# Designing a nanobody against 4a-hydroxytetrahydrobiopterin dehydratase

The target was 4a-hydroxytetrahydrobiopterin dehydratase from Chloroflexota.

Target sequence: MSDVLLDHDQVRALLDEAGLTAWKVVENALERTFATEGWPTSLLLTNAIGYICEAAWHHADIHVSYNRVVVHLTTHSAGGITMKDVELARKIEEITMWRPAEGAALSGIQRPFVS

Starting nanobody, numbered sequentially along its chain: QVQLVESGGGSVQAGGSLRLSCAASGNNVYNYRLGWFRQAPGKEREGVAALSLLLGNTYYADSVKGRFTVSLDNAKNTVYLQMNSLKPEDTALYYCAALRLASIKRRDKFDGYDYWGQGTQVTVSA

The two are predicted to dock like this:
Amino acid sequence: MSDVLLDHDQVRALLDEAGLTAWKVVENALERTFATEGWPTSLLLTNAIGYICEAAWHHADIHVSYNRVVVHLTTHSAGGITMKDVELARKIEEITMWRPAEGAALSGIQRPFVS
Amino acid sequence: QVQLVESGGGSVQAGGSLRLSCAASGNNVYNYRLGWFRQAPGKEREGVAALSLLLGNTYYADSVKGRFTVSLDNAKNTVYLQMNSLKPEDTALYYCAALRLASIKRRDKFDGYDYWGQGTQVTVSA
Repeated sequence: MSDVLLDHDQVRALLDEAGLTAWKVVENALERTFATEGWPTSLLLTNAIGYICEAAWHHADIHVSYNRVVVHLTTHSAGGITMKDVELARKIEEITMWRPAEGAALSGIQRPFVS
Repeated sequence: QVQLVESGGGSVQAGGSLRLSCAASGNNVYNYRLGWFRQAPGKEREGVAALSLLLGNTYYADSVKGRFTVSLDNAKNTVYLQMNSLKPEDTALYYCAALRLASIKRRDKFDGYDYWGQGTQVTVSA
């Protein structure tokens, strides 16, 4: 099985296609920096991302700070960014940034959370 | 490699509806951006609608927005174009096209398609 390496123009076009405006190309990885409201939120977010990565069988480098979680996605066997990284980035964003719809039975968190 | 075969074209009176189908074979449509294009006699081919299942986005030309809906049945490896409130100016040969997601380089949703069907005729009478 071979993973096709994407050049940076292709990666930027795919991020735009997927609406992943908070993700950017840094060196040979996709990077997302999450702001959090403190250490408990940073740990919760990290666990959620870890769960998603394990389910996808493709793993991130995650740096956890008091009020910040930084995620890097790359495909080491290809030496850069592949469709695996883009697909996983979209799923991470979808799940971590999900909030209940306005007017739904779930009210959602009523204070700053993750951004 | 993916092969595309359109069907569902025909004649209809203005205000009517048609549903076009694009059956794909040789590869799963999940890995592609799928597009519908049309070409009226004497005019250049134009993009109508596009969909990327993996990346979750749907796009429409302004001239069809609100009237046409693109959708996908991944189990049948088939893309659909539901055309409502048809007008005589919608008369054209309609094509299905595909572009591998890994080959995308440009933001224009109707540029760079590599695989094309043969087309199916839609005729809308006044």

All structures and binding outcomes here were computed by a prediction model, not measured.

## 1. Position 54 in CDR2

The predicted outcome of mutating the binder's leucine 54 to methionine was a gain in binding over the starting design. Both side chains lay against target Glu87, but Met54 also formed a backbone hydrogen bond to target Arg90. Elsewhere, binder Tyr30 gained a hydrogen bond to target Glu87, while binder Lys109 traded its salt bridge with target Glu17 for simple contact. The flexible, unbranched methionine may have let the loops settle more favorably. This variant became the reference, the design to build on and compare against.

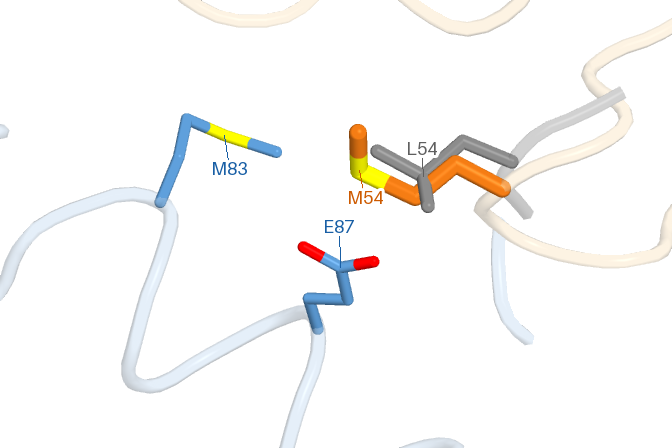
Leucine 54 to methionine near target Met83 and Glu87, with the old side chain gray, the new one orange and target residues blue. Each close-up shows one of several predicted models, with close polar atoms joined by dashes; only those that persist from model to model count as bonds in the text.

## 2. Positions 33, 55 and 107

When arginine 33 to proline, leucine 55 to lysine and arginine 107 to glutamine were introduced, the modelled complex was far weaker. The variant could not be placed reliably on the target. In the reference, binder Arg33 formed a salt bridge with target Glu17, binder Leu55 lay against target Glu17 and Ala18, and binder Arg107 against target Ala13 and Asp16. Lost charge pairing, a charge in place of leucine, or backbone strain from proline could each have contributed. The reference stayed.

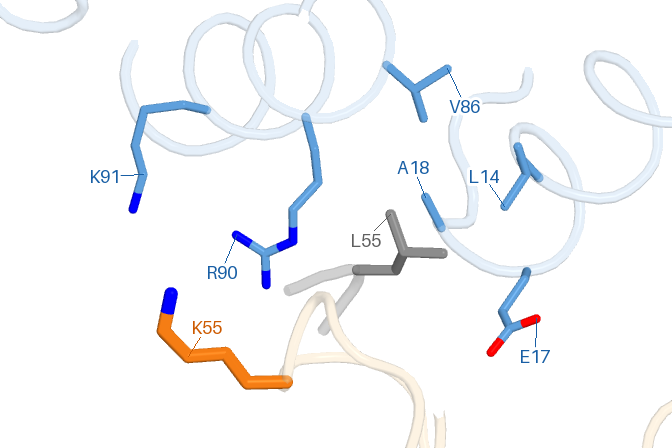
Leucine 55 to lysine, overlaid on the reference pose near target Leu14, Glu17, Ala18 and Arg90.

## 3. Position 57 in CDR2

The asparagine 57 to aspartate variant was predicted to bind less tightly than the reference. Binder Asn57 had hydrogen-bonded to the backbone of target Glu17. Aspartate has nearly the same shape, but it lost that bond and set a negative charge beside the glutamate. Repulsion probably outweighed the salt bridge that binder Lys109 regained with target Glu17. The mutation was dropped.

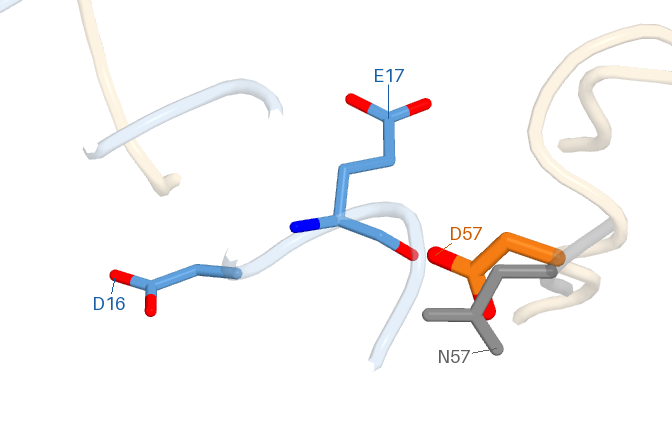
Asparagine 57 to aspartate beside target Asp16 and Glu17.

## 4. Position 109 in CDR3

The lysine 109 to histidine variant was expected to bind about as tightly as the reference. Histidine, shorter and mostly uncharged, kept the lysine's contact with target Glu17 but lost its salt bridge to target Asp16. That bridge apparently added little, as is common when charges can be satisfied by water instead. Lysine was retained.

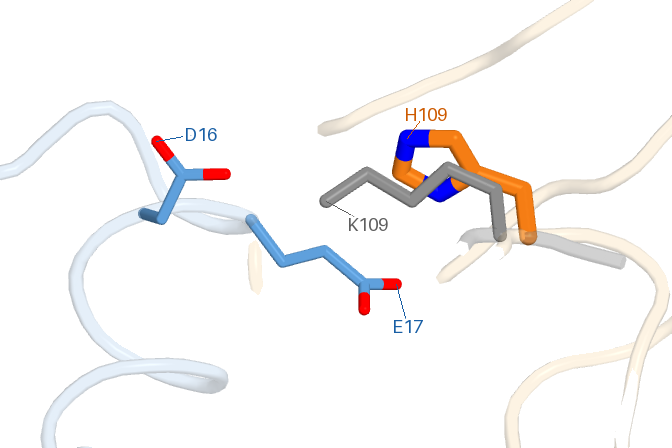
Lysine 109 to histidine beside target Asp16 and Glu17.

## 5. Positions 105 and 106 in CDR3

The computed outcome of lysine 105 to aspartate with arginine 106 to aspartate was a large loss of binding. No dependable binding arrangement emerged. In the reference, binder Lys105 rested on target Gln10, and binder Arg106 only grazed target Ala13. Reversing both charges near the target's Asp7 and Asp9 plausibly made the loop repel this surface. Neither mutation was kept.

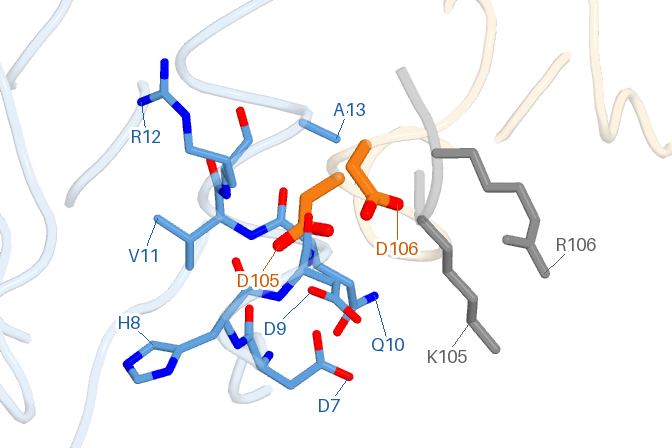
Lysine 105 to aspartate and arginine 106 to aspartate, overlaid on the reference pose near target Asp7, Asp9, Gln10 and Ala13.

## 6. Positions 102 and 107 in CDR3

With alanine 102 to lysine and arginine 107 to lysine, the predicted complex was much weaker. Its geometry was too uncertain to read new contacts. Binder Ala102 had made a backbone hydrogen bond to target Gln10, and binder Arg107 had touched target Ala13 and Asp16. Lysine at 102 would bring a charge toward the target's nonpolar Val4, Leu6 and Met83, a possible cause, although losing the arginine's broad guanidinium group could also have mattered. The reference was unchanged.

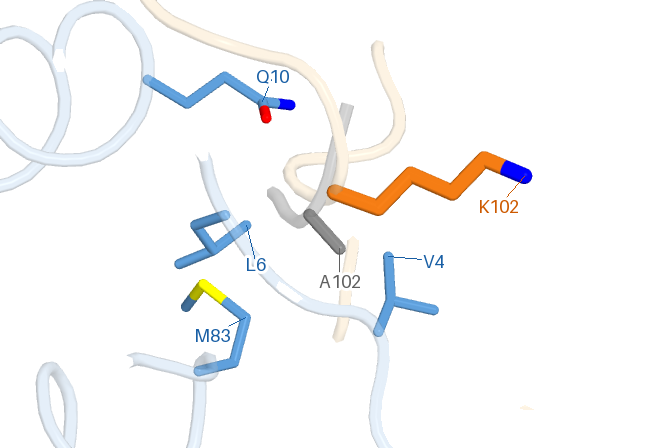
Alanine 102 to lysine, overlaid on the reference pose near target Val4, Leu6, Gln10 and Met83.

## 7. Positions 57 and 103

The variant combining asparagine 57 to serine with serine 103 to leucine was predicted to bind more tightly than the reference. Binder Ser57 hydrogen-bonded to the side chain of target Glu17, whereas asparagine had bonded to its backbone. A neutral hydroxyl can donate to a carboxylate without the repulsion that aspartate brought. Binder residue 103 only brushed target Gln10, before and after. The contacts pointed toward Ser57, but the two effects were not separated. Both mutations entered the new reference.

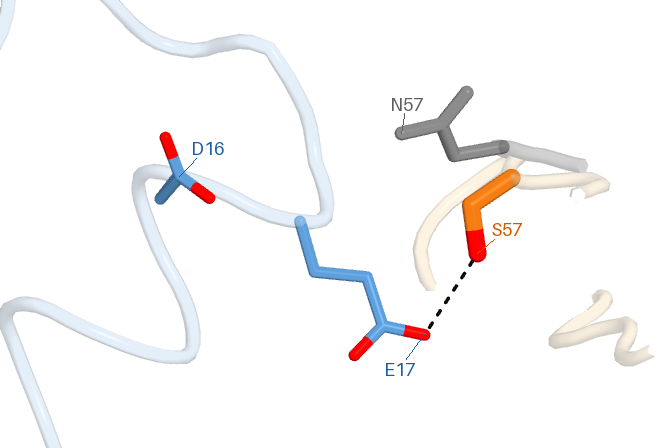
Asparagine 57 to serine beside target Asp16 and Glu17.

## 8. Positions 99, 100 and 104 in CDR3

The variant carrying leucine 99 to arginine, arginine 100 to glutamate and isoleucine 104 to valine was expected to bind far more weakly. The contacts did not explain this: binder residue 99 still had no lasting contact with the target, residue 100 still touched target Met1, and residue 104 still touched target Leu14. The altered charges may have disturbed the loop's shape or its approach to an acidic surface. All three were discarded.

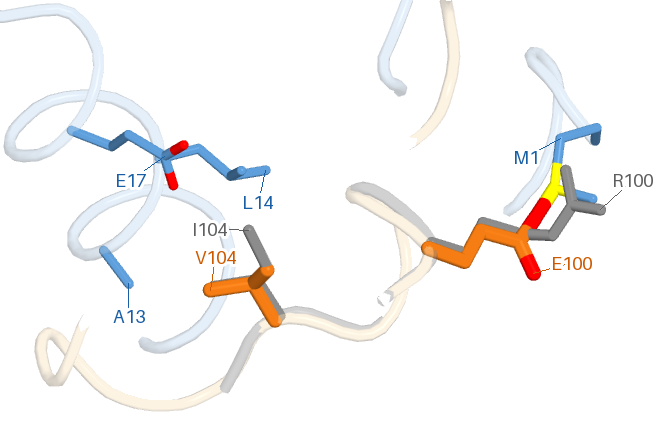
Isoleucine 104 to valine and arginine 100 to glutamate, with target Met1, Ala13, Leu14 and Glu17.

## 9. Positions 102, 105 and 106 in CDR3

The predicted outcome of alanine 102 to tyrosine, lysine 105 to arginine and arginine 106 to serine was a gain in binding. Binder Tyr102 kept the backbone hydrogen bond to target Gln10 and reached target Met1, Val4 and Met83, a nonpolar patch well suited to an aromatic ring. Binder Arg105 stayed against target Gln10 and added a salt bridge to target Asp7. Binder residue 106 remained marginal, while binder Ile104 gained contact with target Ala13. Both the ring and the new charge pair plausibly helped, in unknown shares. This variant became the reference.

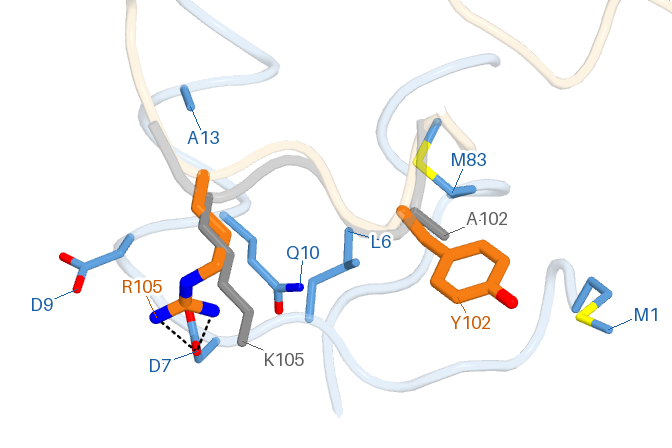
Alanine 102 to tyrosine and lysine 105 to arginine, with target Met1, Asp7, Gln10 and Met83.

## 10. Position 109 in CDR3

When lysine 109 to leucine was introduced, the modelled complex was about as tight as before. Like histidine, leucine lost the salt bridge to target Asp16 and stayed against target Glu17. Two quite different replacements now suggested that this charge was dispensable. With no gain, the reference kept its lysine.

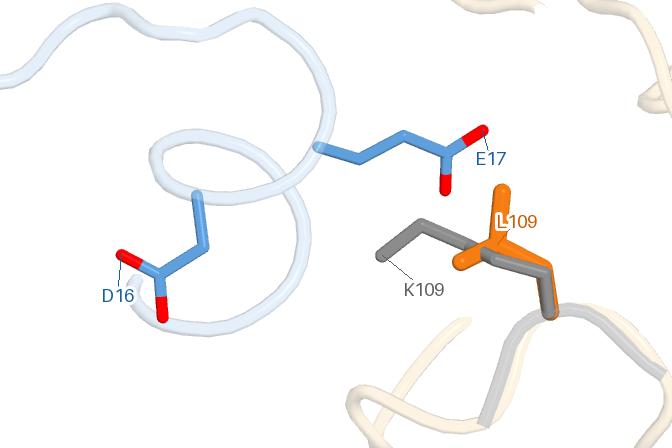
Lysine 109 to leucine beside target Asp16 and Glu17.

## 11. Positions 28 and 104

The variant with asparagine 28 to serine and isoleucine 104 to valine was predicted to bind about as well as the reference. Binder residue 28, in CDR1, made no persistent target contact in either form. Valine, one carbon smaller than isoleucine, held on to target Leu14 but no longer reached target Ala13. Binder Leu55 also lost its contact with target Leu14. These losses seemed tolerable, and the reference stayed.

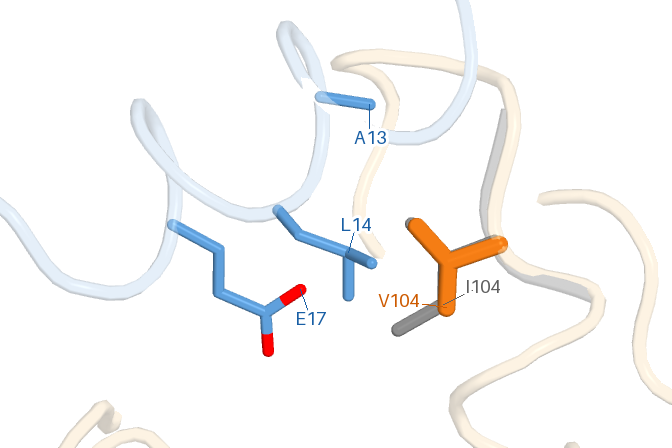
Isoleucine 104 to valine near target Ala13, Leu14 and Glu17.

## 12. Positions 104 and 111 in CDR3

Pairing isoleucine 104 to valine with aspartate 111 to valine gave a variant expected to bind much like the reference. Binder Val104 again touched target Leu14 but not Ala13. Binder residue 111 did not engage the target either way, which may be why removing its negative charge brought no evident benefit. Neither mutation was adopted.

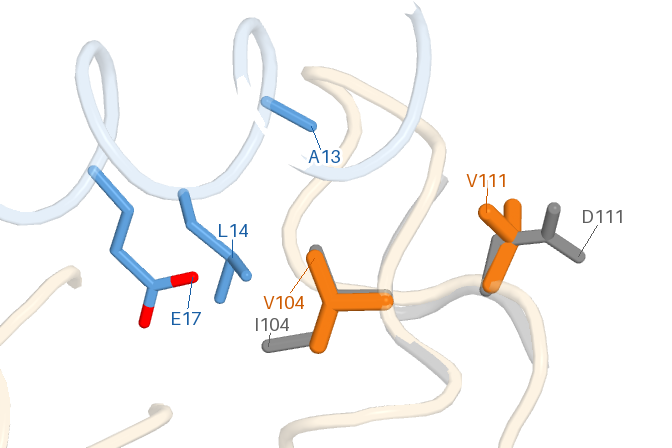
Isoleucine 104 to valine and aspartate 111 to valine, with target Ala13, Leu14 and Glu17.

## 13. Positions 30 and 102

The computed outcome of tyrosine 30 to isoleucine with tyrosine 102 to arginine was a large loss of binding. Neither new residue held a target contact. The binder lost Tyr30's hydrogen bond to target Glu87, along with Tyr102's hold on the nonpolar patch and target Gln10. Binder Leu101 left target Met83, and binder Ser52 and Tyr59 replaced Ser57 at target Glu17, suggesting a shifted pose. Isoleucine has no hydroxyl to offer, and arginine probably suits the patch poorly, so either could have been responsible. The reference stood.

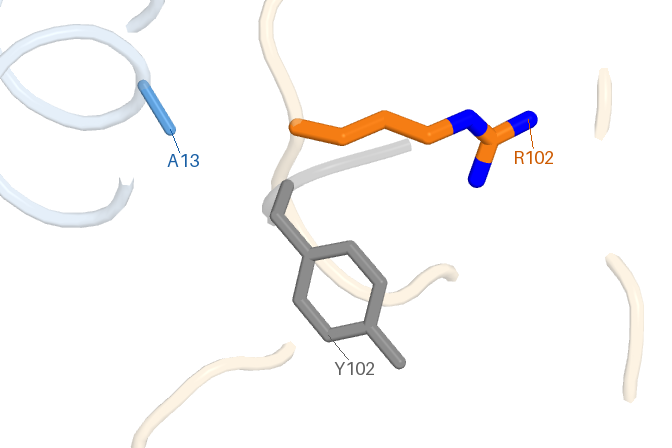
Tyrosine 102 to arginine near target Ala13, with the reference binder overlaid on the variant's pose.

## 14. Position 104 in CDR3

When isoleucine 104 to valine was introduced alone, the predicted complex was essentially no different in strength. The contact with target Leu14 survived and the one with target Ala13 did not, so the latter appeared to matter little. By inference, the large loss in variant 8 more likely involved the mutations at binder positions 99 and 100. Isoleucine was retained.

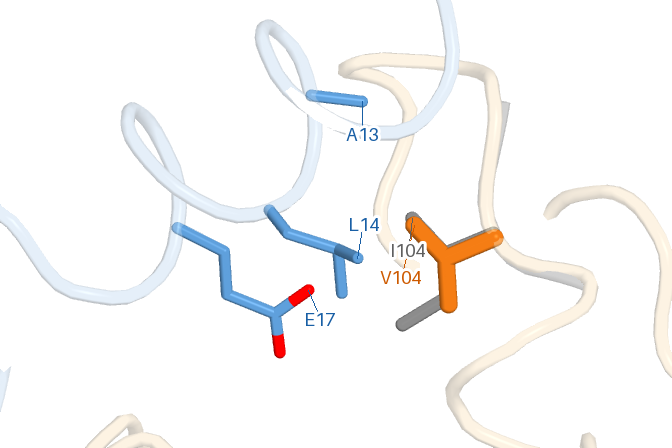
The single mutation isoleucine 104 to valine near target Ala13, Leu14 and Glu17.

## 15. Position 100 in CDR3

The arginine 100 to alanine variant was predicted to bind about as well as the reference. Binder Arg100 had no stable target contact in this reference, nor did alanine, though binder Ile104 slipped away from target Ala13. Removing the positive charge was thus tolerated, which left open whether reversing it, as in variant 8, was harmful in itself. The mutation was not kept.

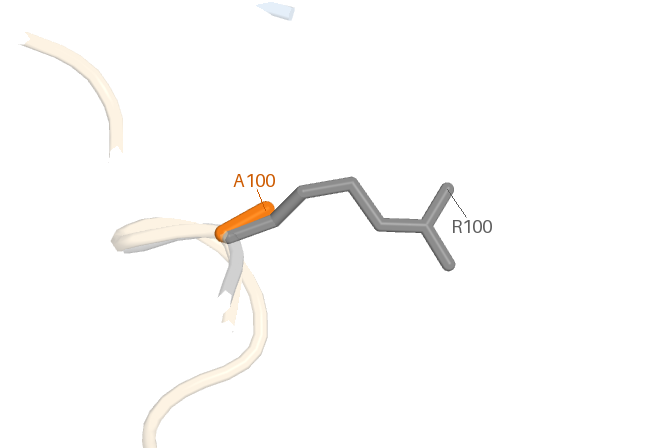
Arginine 100 to alanine, with no target residue near enough to draw.

## 16. Positions 55 and 106

The variant with leucine 55 to asparagine and serine 106 to threonine was expected to bind far more weakly. The model found no convincing way to seat it. Binder Leu55 had nestled against target Leu14, Glu17 and Ala18, whereas binder Ser106 only skimmed target Ala13. A polar amide in the leucine's largely nonpolar site was the likelier cause, consistent with variant 2, though neither variant isolated position 55. The reference remained.

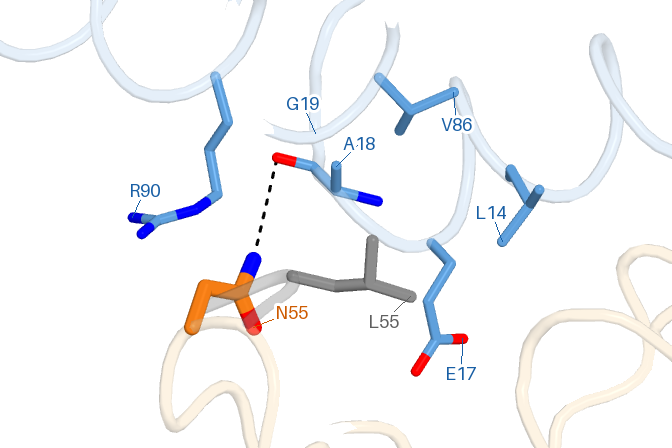
Leucine 55 to asparagine near target Leu14, Glu17, Ala18 and Arg90.

## 17. Position 29 in CDR1

The predicted outcome of valine 29 to leucine was no real change in binding. Neither side chain maintained contact with the target, and the loop apparently accommodated the slightly larger nonpolar group. Valine was retained.

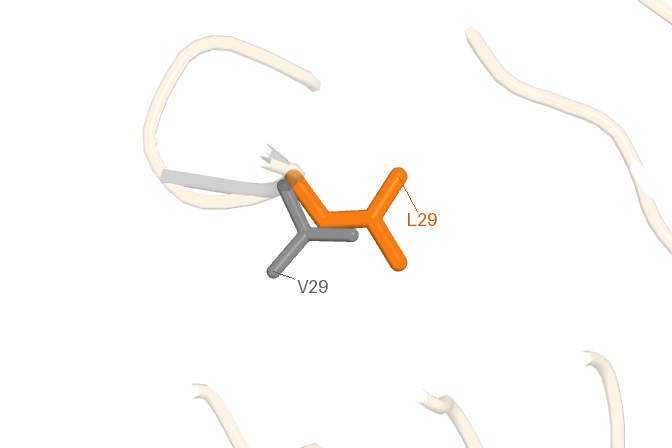
Valine 29 to leucine, with no target residue within drawing range.

## 18. Positions 101, 102 and 105 in CDR3

When leucine 101 to methionine, tyrosine 102 to phenylalanine and arginine 105 to tyrosine were introduced, the modelled complex was far weaker. Binder Met101 preserved the contact with target Met83. Binder Phe102 kept target Met1 and the backbone bond to target Gln10, but lost target Val4 and Met83. Binder Tyr105 hydrogen-bonded to target Gln10 but gave up the salt bridge to target Asp7, and binder Ile104 lost target Ala13. Poorer coverage of the patch and the missing charge pair may both have counted. The mutations were dropped.

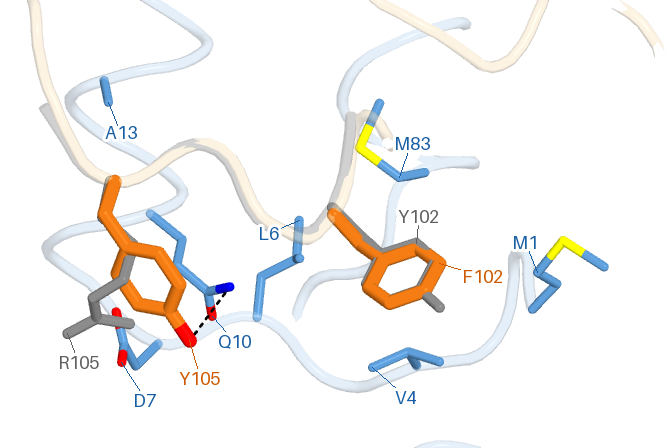
Tyrosine 102 to phenylalanine and arginine 105 to tyrosine, with target Met1, Val4, Asp7, Gln10 and Met83.

## The best design and what the target favors

Variant 9 was the best overall, with a confidently modelled interface and far stronger predicted binding than the start. It carried leucine 54 to methionine, asparagine 57 to serine, alanine 102 to tyrosine, serine 103 to leucine, lysine 105 to arginine and arginine 106 to serine.

Final sequence: QVQLVESGGGSVQAGGSLRLSCAASGNNVYNYRLGWFRQAPGKEREGVAALSLMLGSTYYADSVKGRFTVSLDNAKNTVYLQMNSLKPEDTALYYCAALRLYLIRSRDKFDGYDYWGQGTQVTVSA

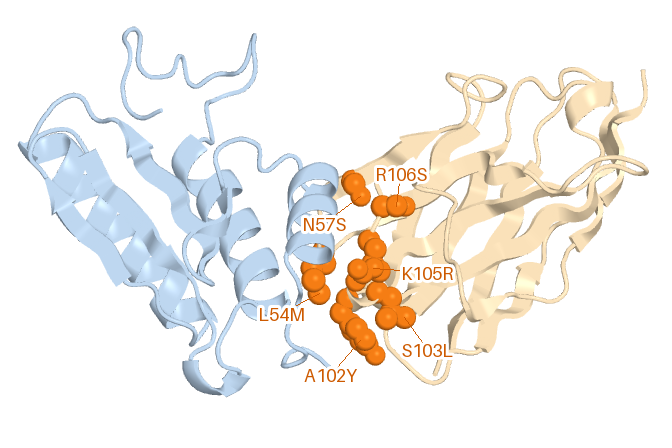
The final complex, with the target pale blue, the binder pale orange and side chains that differ from the start as orange spheres.

The predictions favored covering the target's nonpolar surfaces with matching side chains. Binder Tyr102 spanned target Met1, Val4 and Met83, with binder Leu101 alongside. Binder Leu55 covered target Leu14 and Ala18, and either isoleucine or valine served at binder position 104. Methionine was preferred to leucine at binder position 54, by target Glu87 and Arg90.

For the target's acidic residues, the predictions favored hydrogen-bond donors and positive charges: binder Tyr30 at target Glu87, binder Arg33 and Ser57 at target Glu17, binder Arg105 at target Asp7, and binder Arg107 at target Asp16. These were changed only in combination, so their individual worth remained uncertain. Binder positions 28, 29, 100, 109 and 111 each tolerated substitution.

The clearest thing to avoid was a negative charge at binder position 57, beside target Glu17. With less certainty, the predictions also disfavored acidic residues at binder positions 105 and 106, polar or charged residues at 55, and positive charges at 102.